The target was the HTH-type transcriptional regulator BetI: MATIRTSAHPTHPASERPHPDASRRSQRSRQAIYDAALALVGEVGYPKTTIEGIAARAGVGKQTIYRWWSSKADVLLEAFLDLGERLVEAAGEEAYTIPDTGDVAADLKVVLRATVDELRNPKFEAPYRALAAEGVVNEQLGRTFVARLLEPSLQLHADRLRVAQEAGQVRQDIDLRIALELFVSPLAQRWLQHTGPFSHAYTDTLVDYALHGLAPR

The starting design was a 69-residue minibinder: MASRRERAVSFADLMFFFFLAVLLEIASEGDGGDSEYSRDIRERFVRLFRRRFPNQDPREFFRRFLDDQ

The site was mostly helical. The binder's first helix lay along a hydrophobic surface that included target Leu77, Phe80, Leu112, Tyr128 and Leu149, and a short strand before it paired with the backbone of target Ala95 and Thr97. The second helix faced the target's acidic Glu78 and Glu85, and the third lay near target Pro152 and Leu156. Nothing was measured in a laboratory: all structures were predicted, and each effect was judged from the computed interface.

Each design was compared with the parent sequence, the best one up to that point. The first, Ile26Val/Phe45Val, had higher predicted affinity and became the parent sequence. In the first helix, Val26 kept isoleucine's contact with target Ala73 but no longer reached target Leu141. In the second, position 45 only grazed target Leu81 with either side chain. Both sites accepted less bulk, although these contacts did not explain the gain.

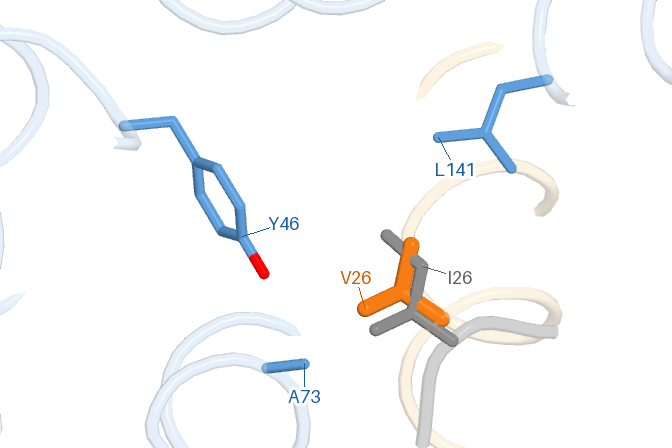
Ile26Val is shown near target Tyr46, Ala73 and Leu141, with the old side chain gray, the new one orange and target residues blue. Only one of the repeated predictions is pictured each time, with dashes for its possible hydrogen bonds; some don't hold up in repeat predictions, and the text doesn't count them.

Phe19Ser/Arg44Glu was predicted to be severely damaging, and the binder could not be placed reliably. Phe19 had rested against target Phe80, Tyr128, Leu131 and Ala132, while Arg44 had formed salt bridges with target Glu78 and Glu85. Serine probably left the hydrophobic patch uncovered, and glutamate would have faced like charges.

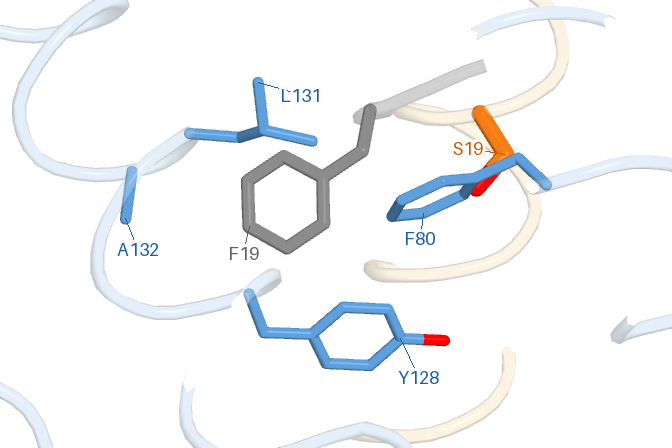
Phe19Ser is overlaid on the parent's pose beside target Phe80, Tyr128, Leu131 and Ala132.

Arg7Lys/Phe18Gly/Tyr37Arg gave a predicted gain and was carried forward. In the strand, Lys7 kept the backbone pairing and the salt bridge to target Glu94, though not the one to Glu118. Gly18 gave up the old ring's contact with target Phe145. In the second helix, Tyr37 had hydrogen-bonded to target Glu78, whereas Arg37 formed salt bridges with both that residue and target Asp74. A cation plausibly suited this acidic patch, but the pose also shifted, and no replacement could be credited alone.

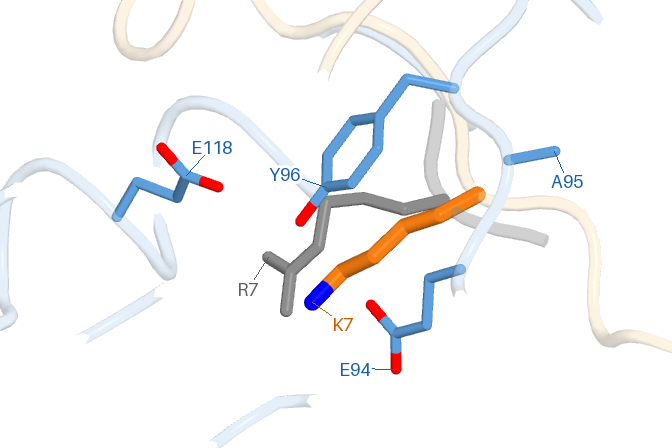
Arg7Lys is shown with target Glu94, Ala95, Tyr96 and Glu118.

With Phe11Thr/Ile41Arg, predicted affinity was far lower. At the start of the first helix, Phe11 had filled a pocket formed by target Val111, Leu112, Thr115, His157 and Val184, of which threonine reached only Thr115. Arg41 kept isoleucine's contact with target Leu77 and added a salt bridge to target Asp74, apparently too little to offset an emptied pocket.

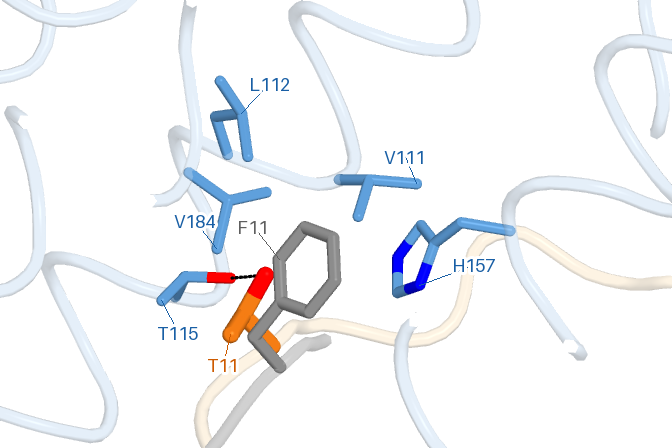
Phe11Thr appears among target Val111, Leu112, Thr115, His157 and Val184.

Asp13Ile/Glu60Arg was predicted to stabilize the complex, and both replacements entered the parent sequence. Ile13 still touched target Tyr96 but removed a negative charge beside target Glu118. In the third helix, Glu60 had hardly reached the target, whereas Arg60 lay against its Leu156 and formed a salt bridge with its Asp159. Either electrostatic change could have helped.

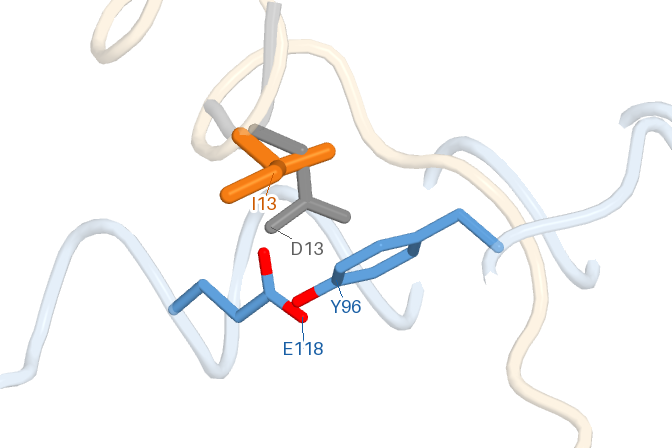
Asp13Ile is drawn beside target Tyr96 and Glu118.

Glu6Lys/Arg44Asp brought a large predicted loss. Position 6 touched target Thr97 before and after. Asp44 stayed against target Leu81 but lost arginine's salt bridges to target Glu78 and Glu85. An acid facing acids was the likelier cause, consistent with the earlier design containing Glu44.

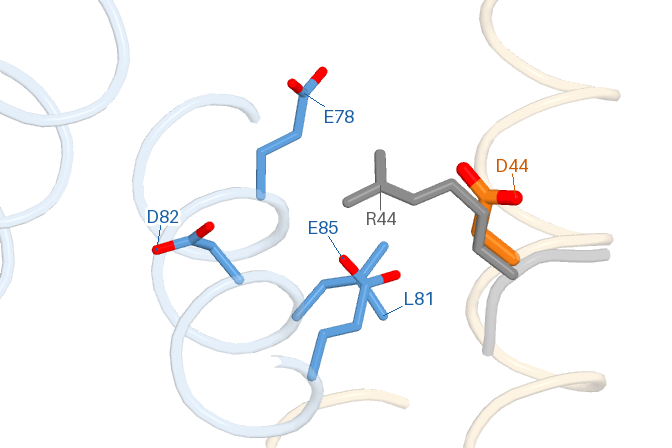
Arg44Asp is shown with target Glu78, Leu81, Asp82 and Glu85.

Ser10Asn/Phe11Tyr/Phe19Ile was predicted to destabilize the complex greatly. In the loop before the first helix, Asn10 lacked serine's hydrogen bond to target Glu118. Tyr11 remained in the pocket but lost target Val111 and Ser153, and Ile19 traded target Phe145 and Leu149 for Phe80. Even fairly conservative replacements thus seemed to disturb a close fit, though their separate costs were unknown.

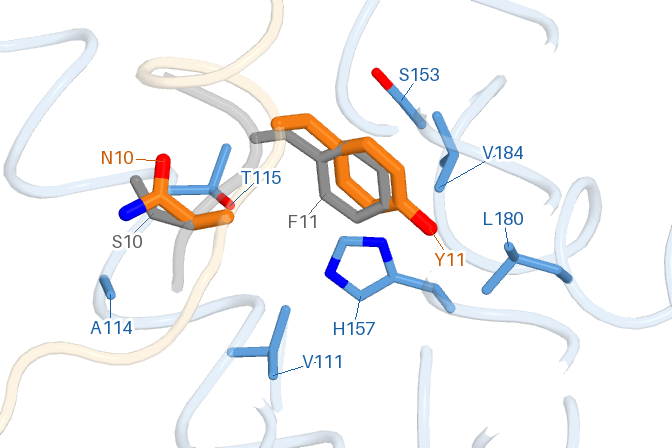
Phe11Tyr and Ser10Asn appear near target Val111, Ala114, Thr115, Ser153, His157 and Val184.

For Phe11Gln/Met15Val, the predicted loss was large. Gln11 hydrogen-bonded to target Ser153 but gave up most of the ring's packing. Met15 had reached target Leu119, Tyr128, Leu149 and Trp191, and the shorter valine retained only Leu149. Backbone pairing with target Ala95 also disappeared. A new polar contact apparently could not replace buried hydrophobic surface.

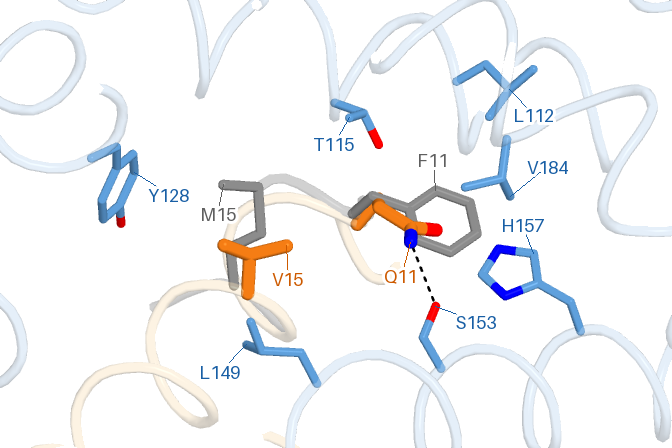
Phe11Gln and Met15Val are drawn with target Leu112, Thr115, Tyr128, Leu149 and Ser153.

Val26Ile/Ala27Met lowered predicted affinity. At the end of the first helix, Ile26 regained target Leu141, while Met27 kept alanine's contact with target Asp74 and exchanged target Ala73 for Leu77. Together with the first design, this suggested that small side chains suited this end of the helix.

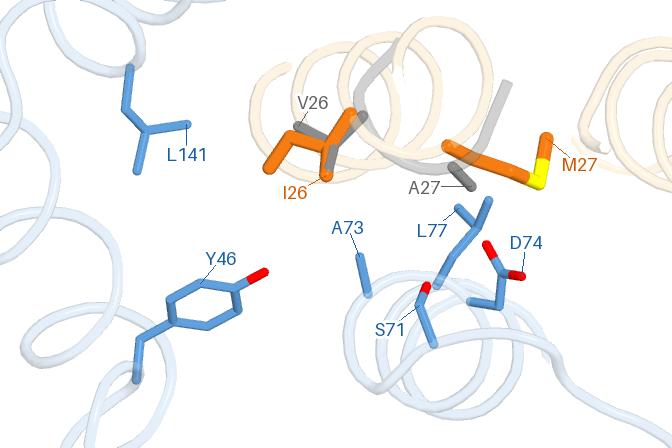
Ala27Met and Val26Ile are shown near target Ala73, Asp74, Leu77 and Leu141.

Ser10Arg/Leu24Val was predicted to be highly damaging and yielded no dependable binding arrangement. Ser10 had sat against target Ala114 and Thr115 while hydrogen-bonding to target Glu118, and Leu24 had touched target Leu77. Arginine may have been too large for the first site, or valine too short for the second.

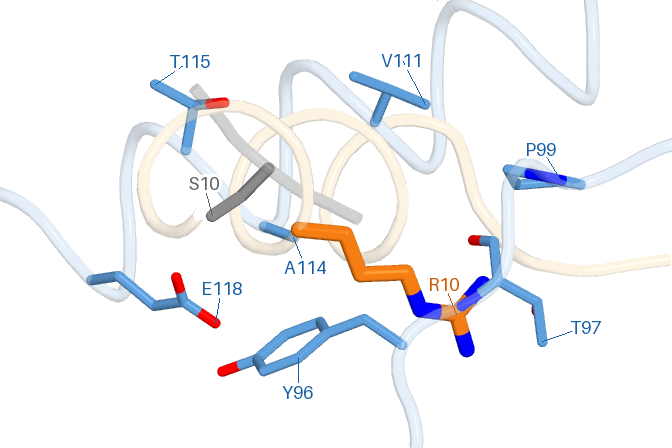
Ser10Arg is overlaid on the parent's pose near target Ala114, Thr115 and Glu118.

Leu14Ser/Phe19Tyr produced a predicted loss. Leu14 had leaned on target Ser153 and Leu156, whereas serine lost Leu156 and hydrogen-bonded to target Ser153 and His157. Tyr19 kept most of phenylalanine's neighbors but exchanged target Tyr128 for Phe80. Both replacements added hydroxyl groups, and the cost of removing them from water may have outweighed the new bonds.

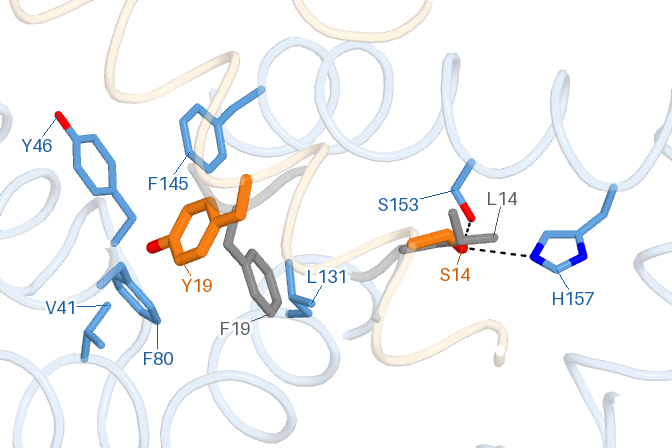
Phe19Tyr and Leu14Ser appear with target Phe80, Leu131, Phe145, Ser153 and His157.

With Val22Met/Leu24Thr/Asp40Pro, predicted affinity fell sharply, and the model left the binder's position uncertain. Val22 had contacted target Thr144 and Phe145, and Leu24 target Leu77, while Asp40 had no consistent partner. Crowding by methionine, lost hydrophobic contact at threonine and disruption of the second helix by proline were all possible causes.

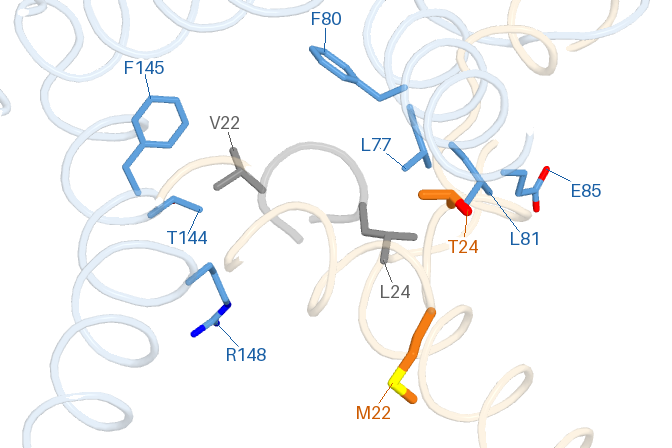
Val22Met and Leu24Thr are overlaid on the parent's pose near target Leu77, Thr144, Phe145 and Arg148.

Phe16Val/Phe61Trp was predicted to be strongly destabilizing. Phe16 had covered target Phe80, Gly84 and Phe124, whereas valine touched target Phe124 and Tyr128. In the third helix, either ring at position 61 met target Pro152. The contacts therefore pointed toward position 16, without ruling out a cost from tryptophan.

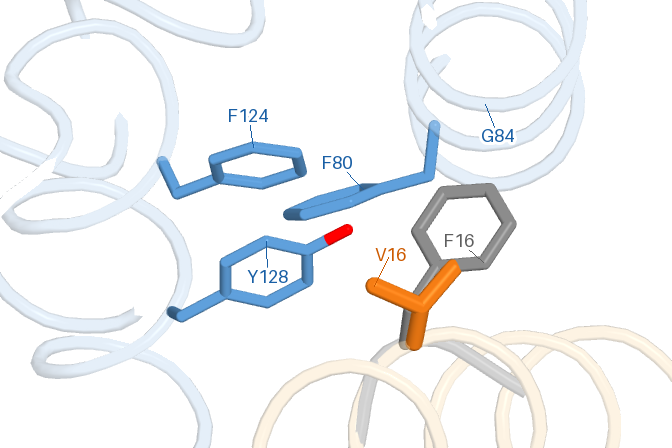
Phe16Val is shown among target Phe80, Gly84, Phe124 and Tyr128.

Phe16Asn/Leu20Tyr/Ala21Gly gave a large predicted loss, with no trustworthy model of the complex. In the parent sequence, Phe16 and Leu20 had shared target Phe80, and Ala21 had touched target Arg148. Asparagine removed a hydrophobic ring, tyrosine added bulk and polarity, and glycine may have loosened the helix.

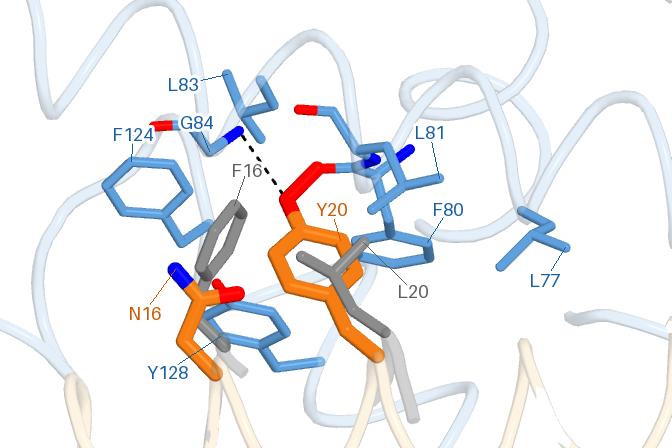
Phe16Asn and Leu20Tyr are drawn near target Phe80, Leu81, Gly84 and Phe124.

Ile13Asp/Ser38Phe was predicted to be advantageous and became the parent sequence. The restored Asp13 again placed like charge near target Glu118, but its backbone now hydrogen-bonded to that residue. In the second helix, Phe38 reached target Asp74, where serine had made no lasting contact. Since designs had now gained with position 13 changed in either direction, its charge was probably not decisive.

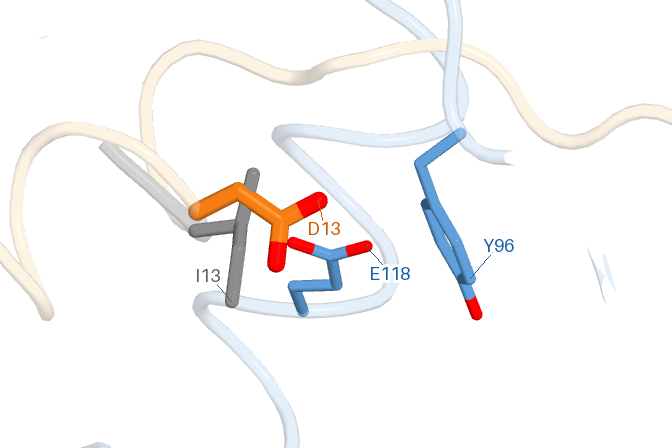
Ile13Asp appears beside target Tyr96 and Glu118.

Glu6Phe/Asp31Tyr had much lower predicted affinity. Neither acid had engaged the target much, whereas Phe6 lay against target Ala95 and Thr97, and Tyr31, in a loop, hydrogen-bonded to target Asp74. These added contacts did not explain the loss, although the disappearance of hydrogen bonds from binder Ser10 and Asp13 to target Glu118 may have contributed.

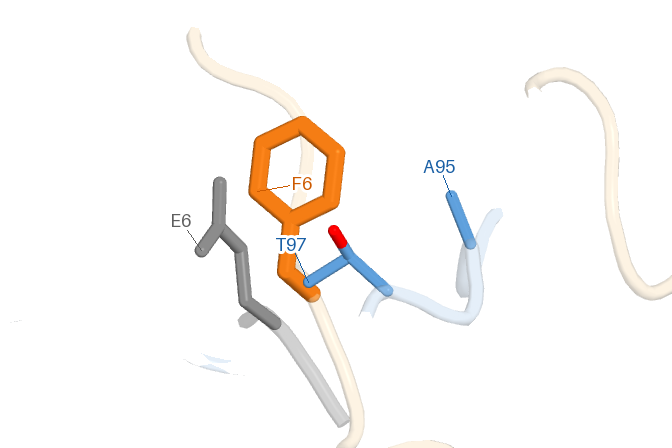
Glu6Phe is shown with target Ala95 and Thr97.

Lys7Arg/Asp13Glu/Arg60Glu was predicted to be damaging. Arg7 formed a salt bridge with target Glu94, which lysine only touched in this parent sequence. Glu13 remained near target Glu118 without the backbone hydrogen bond, and Glu60 lost the salt bridge to target Asp159. The result fitted a preference for a cation at position 60 but did not isolate it.

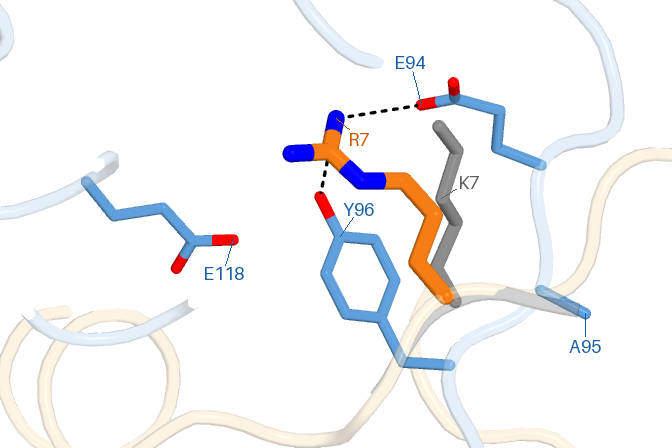
Lys7Arg is drawn with target Glu94, Ala95, Tyr96 and Glu118.

The best design in the series had far higher predicted affinity than the start and carried Arg7Lys/Phe18Gly/Ile26Val/Tyr37Arg/Ser38Phe/Phe45Val/Glu60Arg: MASRREKAVSFADLMFFGFLAVLLEVASEGDGGDSERFRDIRERVVRLFRRRFPNQDPRRFFRRFLDDQ

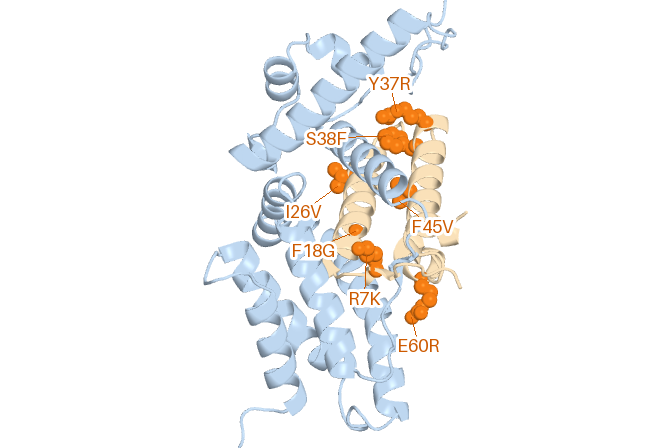
The final complex is shown with the target pale blue, the binder pale orange and side chains that differ from the start as orange spheres.

Because replacements always came in groups, the preferences at single positions remained inferences. The predictions favored an interface carried by a hydrophobic first helix: Phe11 in the pocket by target Leu112 and Val184, Phe16 against target Phe80, and Phe19 by target Leu131, supported by binder Leu14, Met15, Leu20 and Leu24. Ahead of that helix, they favored strand pairing with target Ala95 and Thr97 and a small Ser10 bonded to target Glu118. Around the core, they favored arginine at binder positions 37, 44 and 60, facing target Asp74, Glu78, Glu85 and Asp159. They disfavored designs with an acid at position 44, smaller or more polar side chains in the hydrophobic core, or added bulk at positions 10, 26 and 27.